# Side-chain changes in a nanobody designed against FeoA

The target was FeoA, a ferrous iron transport protein from Gammaproteobacteria: MTQTASLWNVTKGGKATVQSFVGISAIYLQRMREIGIDVGAEIICVNRPPFSAPRQFQICDGVFSLDKSIASSIQVSYA

The starting binder was a nanobody (VHH): QVQLQESGGGLVQAGDSLRLSCAASGRDIDYYTVGWFRQAPGKEREFVAASGFSTYYADSVKGRFTISRNNAKNTVYLQMNSLKPEDTAVYYCVAVDIFKVSNYGSESEYEYWGQGTQVTVSS

Modelled complex:
């Protein structure tokens, strides 16, 4: 069984696959798709600064900062 | 890519309210974290508020200031209530790619800056 979690909770070095989006506006969903975040995308957590600061994720060729609100809206499964 | 123009500054009395506007042109604001810094005479710039995927406030303004967006007008607002003489400053609208800000309170993270608008709060 695939475990599902929010992207926010993926640990540093963790690799996860996007499953769905919850509670995100259409505008921000489009912006995420433009950088390669969509259902089936593989995302790696590369940095988790303390105190709930934005966390950094590798998506395709890029590294992007996602804050708690947007990363919590992204549901992922562990590889 | 984006150009920012502040408006709405002025002279008010302590306890009054004022709304600042930041009109953006060149690109839609939903690509950016947009926020406000302020600088009082002889002081360093300090973070006030930012709107990205969510909103963030400096402790000194929480509960008194509200940042908001109107995407249809491509404009960000700062509603400033219960103004104090300590709020006197030039207020700068700032922006950075919404996926690139790691520290909302660091002025070096913001790529685009407006010209500033003066807010003066008399006692």
């Amino acid at each position: 069984m695939t475990q599902t979690a929010s992207l926010w909770n993926v640990t540093k070095g963790g690799k996860a696959t996007v499953q769905s989006f919850v509670g995100i506006s259409a505008i921000y969903l489009q912006r995420m798709r433009e950088i390669g975040i969509d259902v089936g995308a593989e995302i790696i957590c590369v940095n988790r600064p303390p105190f709930s600061a934005p966390r950094q994720f590798q998506i395709c060729d890029g590294v992007f900062s996602l804050d708690k609100s947007i990363a919590s809206s992204i549901q992922v499964s562990y590889a | 890519q984006v150009q920012l123009q502040e408006s709405g500054g002025g002279l008010v009395q302590a306890g009054d309210s004022l709304r600042l506007s930041c009109a953006a042109s060149g690109r839609d604001i939903d690509y950016y974290t947009v926020g406000w810094f302020r600088q009082a005479p002889g002081k360093e710039r300090e973070f006030v508020a930012a709107s990205g995927f969510s909103t963030y406030y400096a402790d000194s303004v929480k509960g008194r200031f509200t940042i908001s967006r109107n995407n249809a007008k491509n404009t960000v607002y700062l509603q400033m209530n219960s103004l104090k003489p300590e709020d006197t400053a030039v207020y700068y609208c700032v922006a950075v790619d919404i996926f690139k800000v790691s520290n909302y309170g660091s002025e070096s993270e913001y790529e685009y800056w407006g010209q500033g608008t003066q807010v003066t709060v008399s006692s």

Residues are numbered sequentially along each chain, without an antibody numbering scheme. All structures and binding effects reported here were computed, and none was measured.

The target site comprised helical residues (Ile27, Tyr28, Arg31, Met32, Glu34, Ile35, Ser69, Ile70), strand residues (Gln56, Phe64, Ser65, Leu66) and loop residues (Ala53, Pro54, Asp67). The nanobody's CDR1 lay against the target's Ile27 and Arg31, CDR2 near Tyr28 and Asp67, and CDR3 across helix and strand, where binder Phe99 sat among largely hydrophobic side chains. Each design was compared with the baseline, the best design up to that point.

## 1. Lys100Ser and Ser102Thr

The Lys100Ser and Ser102Thr variant was predicted to bind better and became the baseline. In CDR3, position 100 only grazed the target's Ser65 before and after. Position 102 traded a hydrogen bond to Ser65 for packing against target Gln56, plausibly helped by threonine's extra methyl group. Binder Tyr31 also lost its hydrogen bond to target Arg31. Neither change was tested alone.

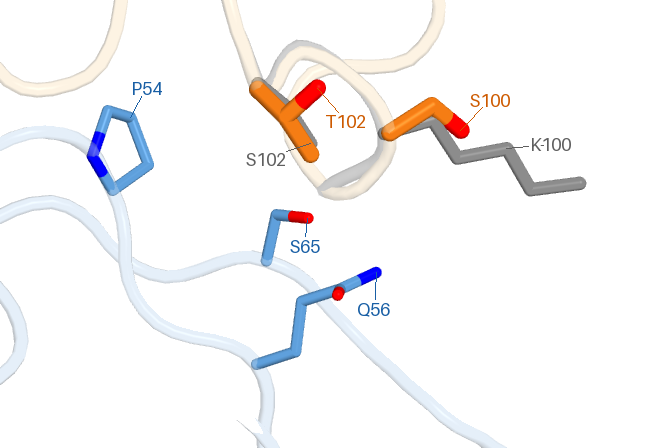
Ser102Thr and Lys100Ser near target Pro54, Gln56 and Ser65, with old side chains gray, new ones orange and target residues blue. These views use one predicted model apiece and draw its polar contacts as dashes; the discussion ignores those that don't recur across predictions.

## 2. Tyr31Glu and Val101Thr

Where Tyr31Glu and Val101Thr were made, predicted affinity fell sharply, and both were discarded. In CDR1, Tyr31 had packed against the target's Arg31 and hydrogen-bonded to Glu34; glutamate kept only the packing. Position 101 in CDR3 remained at the fringe of target Pro54 and Ser65. Losing the aromatic ring and placing an acid near Glu34 may both have been costly.

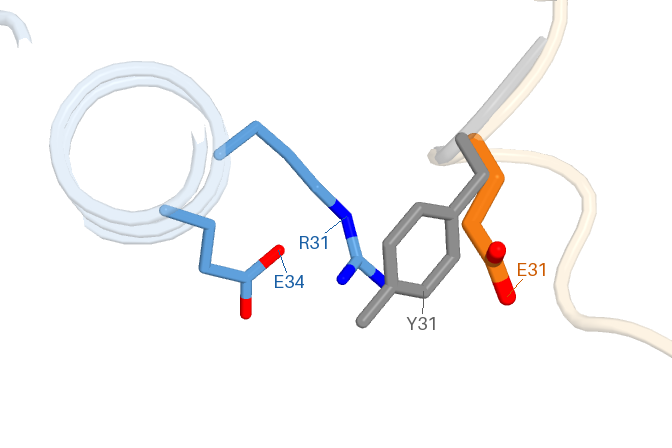
Tyr31Glu beside target Arg31 and Glu34.

## 3. Ile98Leu

The computed affinity of the Ile98Leu variant came out roughly even with the baseline, which was retained. Both isomers packed against the target's Tyr28, suggesting that this CDR3 position accepted either branching pattern. Binder Asp30 gained a backbone hydrogen bond to target Arg31, without evident benefit.

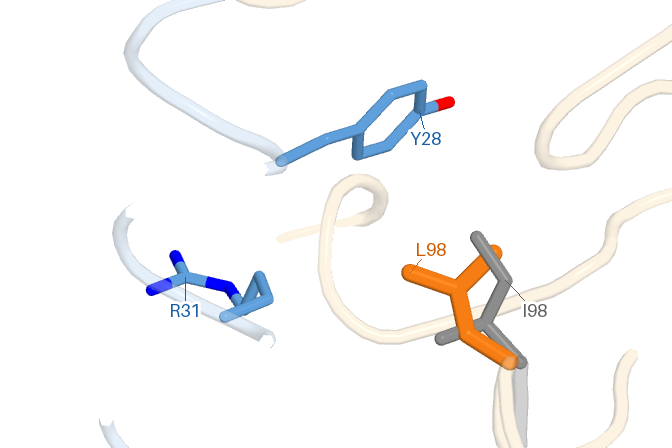
Ile98Leu near target Tyr28 and Arg31.

## 4. Asp30Leu, Phe53Leu and Phe99Glu

In silico, combining Asp30Leu, Phe53Leu and Phe99Glu greatly reduced affinity, and the design was dropped. No reliable binding mode emerged. In the baseline, Asp30 had formed a salt bridge with the target's Arg31, and Phe53 had rested on Tyr28, Asp67 and Ile70. Phe99 had contacted Arg31, Met32, Ile35, Phe64 and Leu66. Burying a carboxylate in that mostly nonpolar patch would probably be unfavorable, although the changes could not be separated.

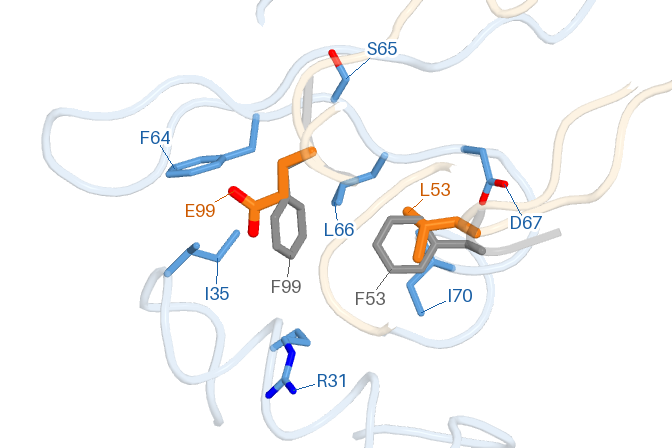
Phe99Glu and Phe53Leu, laid onto the earlier design's pose, with target Arg31, Ile35, Phe64, Leu66 and Ile70 among the residues drawn.

## 5. Ser54Gln

Ser54Gln was expected to leave the binder less able to bind and was not kept. In CDR2, serine had hydrogen-bonded to the target's Asp67 through both side chain and backbone. Glutamine kept the backbone bond, packed against Asp67 and Ser69, and added hydrogen bonds to Ser69, while binder Tyr104 gained one to Asp67. These richer contacts did not explain the decline; a short side chain may simply have fitted better.

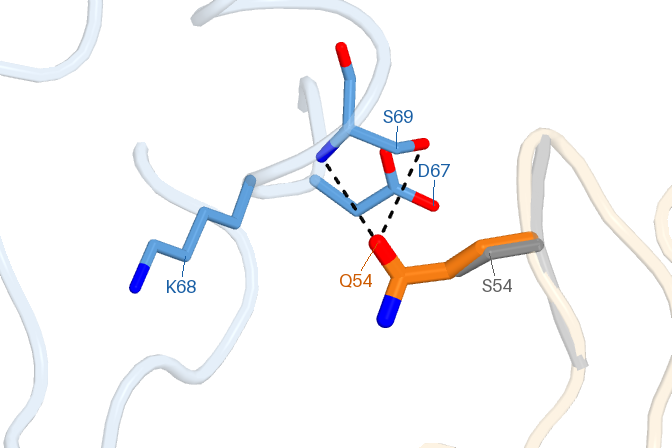
Ser54Gln beside target Asp67, Lys68 and Ser69.

## 6. Gly52Leu, Ser54Tyr and Ser100Thr

With Gly52Leu, Ser54Tyr and Ser100Thr, modelled affinity dropped steeply, and the baseline stood. Leu52 packed against the target's Tyr28 and Ile70 but lacked glycine's backbone hydrogen bond to Tyr28. Tyr54 leaned on Ser69, giving up the bonds to Asp67, and position 100 stayed peripheral. Binder Phe53 shifted from target Asp67 toward Ile24 and Ser69, suggesting that the added bulk had displaced CDR2.

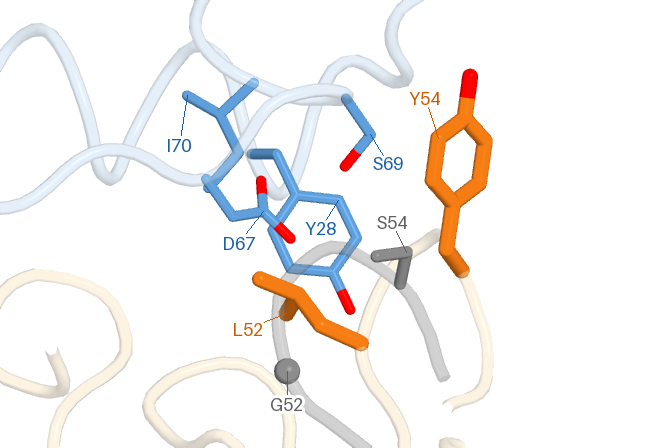
Gly52Leu and Ser54Tyr with target Tyr28, Asp67, Ser69 and Ile70.

## 7. Ile98Leu, Thr102Tyr and Glu109Asp

The predicted affinity of the Ile98Leu, Thr102Tyr and Glu109Asp variant came out ahead, and all three were carried forward. Leu98 still packed against the target's Tyr28, and position 109 made no lasting contact with either side chain. Tyr102 covered target Ser65 as well as Gln56, as a broad ring could along a strand. Binder Val101 gained a backbone hydrogen bond to Ser65, and Tyr104 a hydrogen bond to Asp67. Ile98Leu had been neutral alone, but the contributions of Tyr102 and Asp109 were not separated.

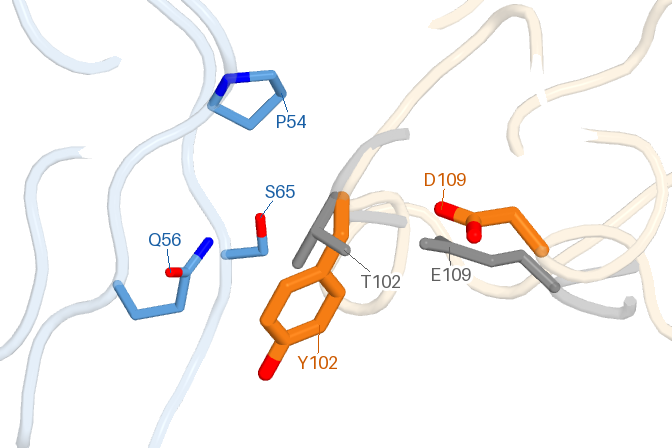
Thr102Tyr and Glu109Asp, shown with target Pro54, Gln56 and Ser65.

## 8. Val34Met

In silico, the Val34Met variant's affinity was on par with the baseline, and the change was not adopted. Neither side chain at this CDR1 position engaged the target consistently, which probably accounted for the tolerance. Binder Leu98 gained packing against target Arg31.

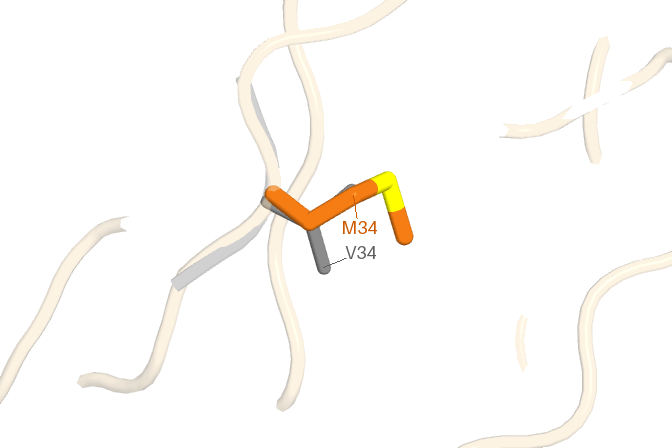
Val34Met, with no target residue close enough to be drawn.

## 9. Tyr31Ala and Gly52Ser

Tyr31Ala with Gly52Ser was predicted to leave the binder far less able to bind, and both were rejected. The complex could not be modelled with confidence. Alanine removed the ring that had lain against the target's Arg31, and serine added a side chain where glycine's backbone had bonded to Tyr28. Either could have been responsible.

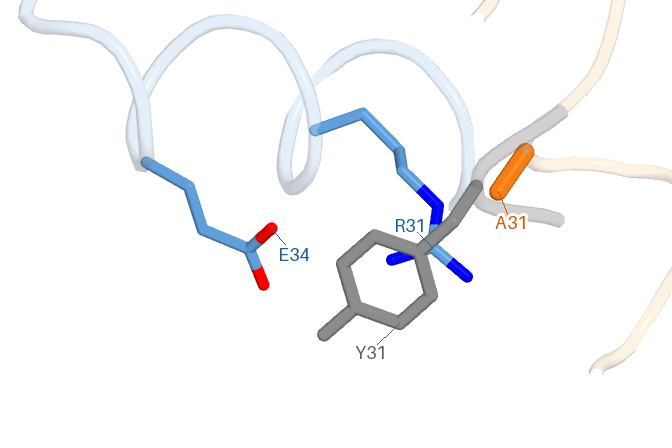
Tyr31Ala with target Arg31 and Glu34.

## 10. Gly52Lys

Where Gly52Lys was made, computed affinity fell heavily, so glycine stayed. Again no dependable pose was found, this time after a single change. Together with the leucine and serine designs, this suggested that the backbone's close approach to target Tyr28 left little room for a side chain, or required a conformation that glycine adopts most easily.

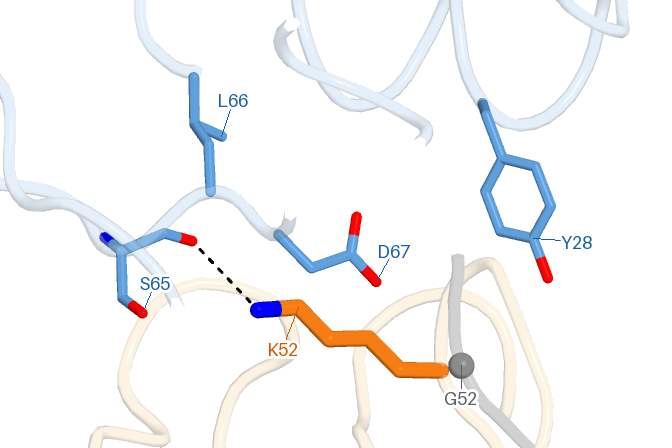
Gly52Lys with target Tyr28, Ser65, Leu66 and Asp67.

## 11. Ser54Tyr and Tyr56Trp

The modelled affinity of the Ser54Tyr and Tyr56Trp variant came out far behind, and the pair was set aside. Its placement on the target was uncertain. In this baseline, Ser54 had only brushed the target's Asp67 and Ser69, while Tyr56 had hydrogen-bonded to Asp67. Enlarging both residues may have crowded this edge of CDR2.

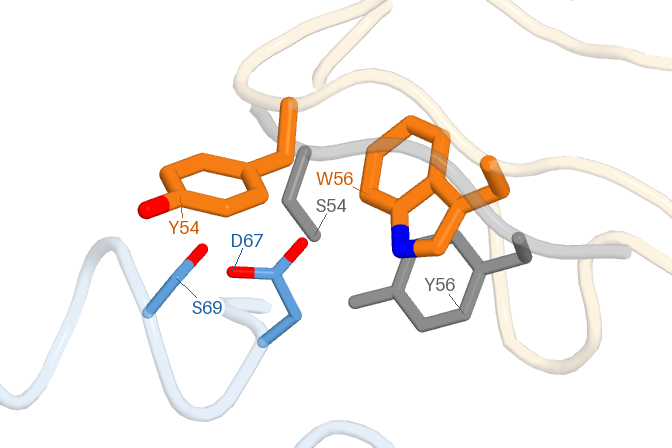
Ser54Tyr and Tyr56Trp with target Asp67 and Ser69.

## 12. Tyr56His

In silico, the Tyr56His variant's affinity improved, making it the new baseline. Tyrosine's hydrogen bond to the target's Asp67 gave way to a marginal contact by the smaller histidine. The contacts did not account for the gain, but that bond was evidently dispensable in the model.

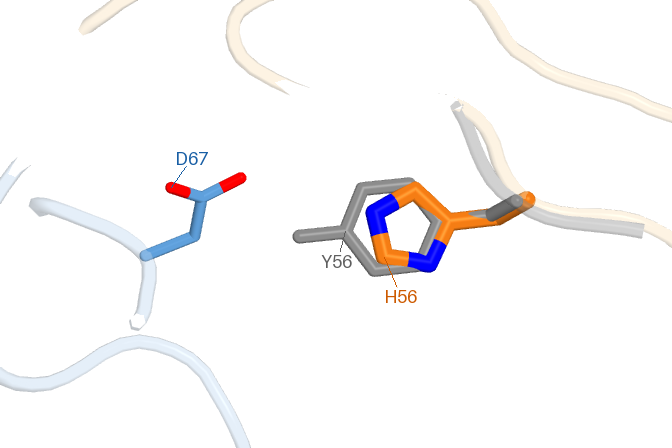
Tyr56His beside target Asp67.

## 13. Tyr31Val and Val101Ile

Tyr31Val with Val101Ile was expected to weaken binding greatly, and neither was retained. Val31 still packed against the target's Arg31 and also touched Tyr28, but binder Asp30 lost its backbone hydrogen bond to Arg31. Ile101 only skimmed target Ser65, without valine's backbone bond. The changes may therefore have loosened both CDR1 and CDR3.

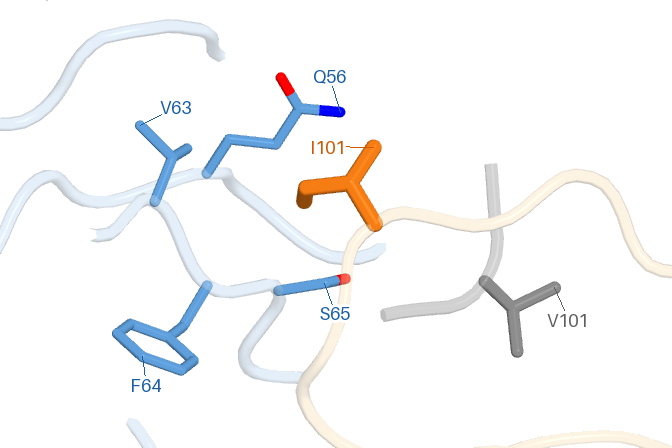
Val101Ile near target Gln56, Val63, Phe64 and Ser65, with the old binder laid onto the new pose.

## 14. Leu98Phe

Where Leu98Phe was made, predicted affinity dropped markedly, and leucine was kept. Phenylalanine maintained the packing against the target's Tyr28 and reached Ile70, which binder Phe53 also contacted. Phe53 moved off target Asp67 toward Ile24 and Ser69, as in design 6. A space suited to leucine or isoleucine appeared too tight for the ring.

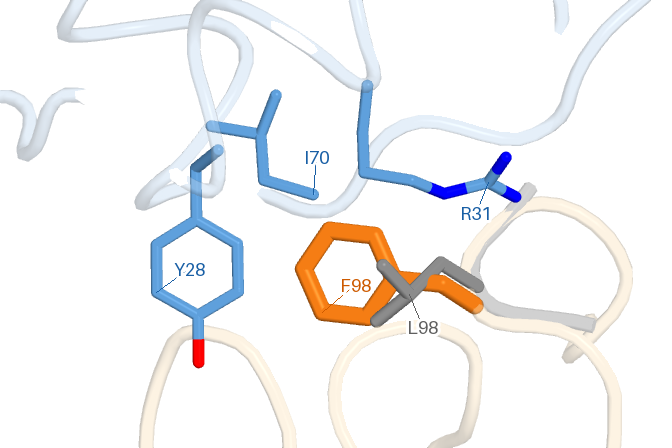
Leu98Phe with target Tyr28, Arg31 and Ile70.

## 15. Asp30Glu

The computed affinity of the Asp30Glu variant came out far below the baseline, which remained in place. Glutamate preserved the packing against the target's Ile27 and the salt bridge with Arg31, but lost the backbone hydrogen bond to Arg31. Earlier baselines had also lacked that bond, so it explained the loss only partly at best. Side-chain length apparently mattered as well as charge.

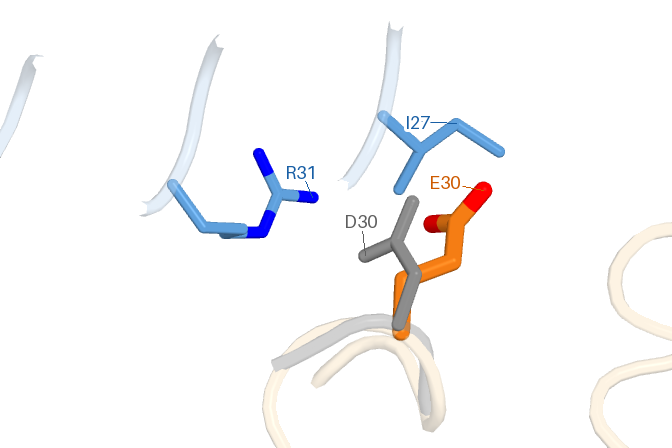
Asp30Glu beside target Ile27 and Arg31.

## 16. Tyr31Ser, Leu98Gln and Val101Tyr

In silico, Tyr31Ser, Leu98Gln and Val101Tyr together lowered affinity severely and were not carried forward. No convincing complex was obtained. The changes removed the ring beside the target's Arg31, put a polar amide in place of leucine against Tyr28, and added bulk where the backbone had bonded to Ser65. Their individual effects remained unresolved.

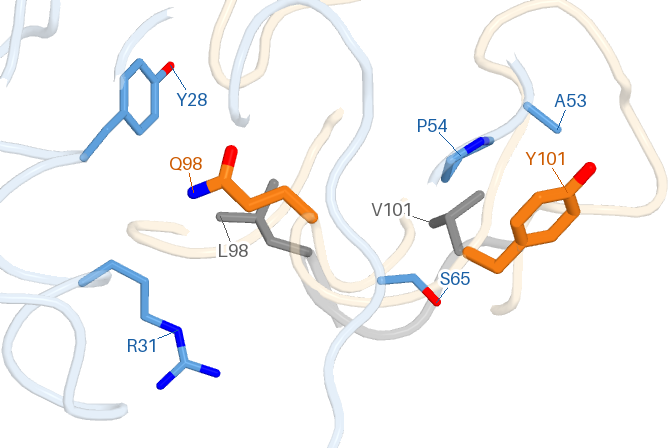
Leu98Gln and Val101Tyr with target Tyr28, Arg31, Ala53, Pro54 and Ser65.

## Final design and preferences of the site

Design 12 was the best overall: QVQLQESGGGLVQAGDSLRLSCAASGRDIDYYTVGWFRQAPGKEREFVAASGFSTHYADSVKGRFTISRNNAKNTVYLQMNSLKPEDTAVYYCVAVDLFSVYNYGSESDYEYWGQGTQVTVSS

It differed from the start by Tyr56His, Ile98Leu, Lys100Ser, Ser102Tyr and Glu109Asp. It was predicted to bind far better, with a confidently modelled interface.

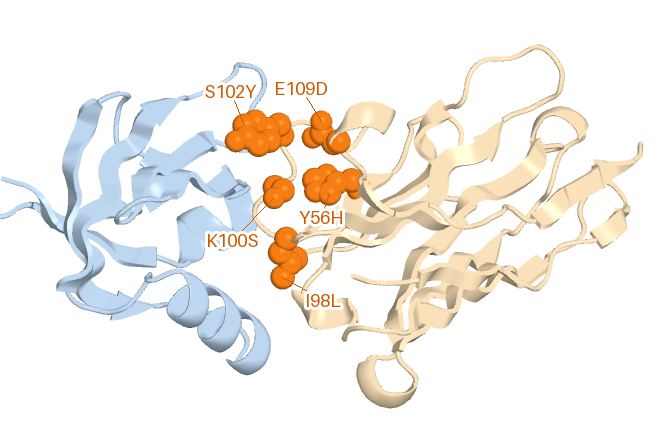
The final complex, with the target pale blue, the binder pale orange and side chains that differ from the start as orange spheres.

The predictions favored a CDR3 with Phe99 in the hydrophobic patch around target Met32, Ile35, Phe64 and Leu66, and leucine or isoleucine at 98 against target Tyr28. The backbones of binder Phe99 and Val101 bonded to target Ser65, while Tyr102 covered Gln56 and Ser65, and Tyr104 met Pro54 and Asp67. In CDR1, they favored the short acid Asp30 and the aromatic Tyr31 against target Arg31. In CDR2, they favored Gly52 beside target Tyr28, Phe53 over Tyr28 and Ile70, and a small Ser54 and His56 near Asp67. Support for Tyr31, Phe53, Phe99, Val101 and Tyr102 came only from contacts and combined changes, and Tyr104 was never varied.

The predictions argued against a side chain at binder position 52, more bulk at 54 or 98, and a longer acid at 30. Added contacts were no guarantee of better predicted binding, particularly when they came at the expense of existing ones.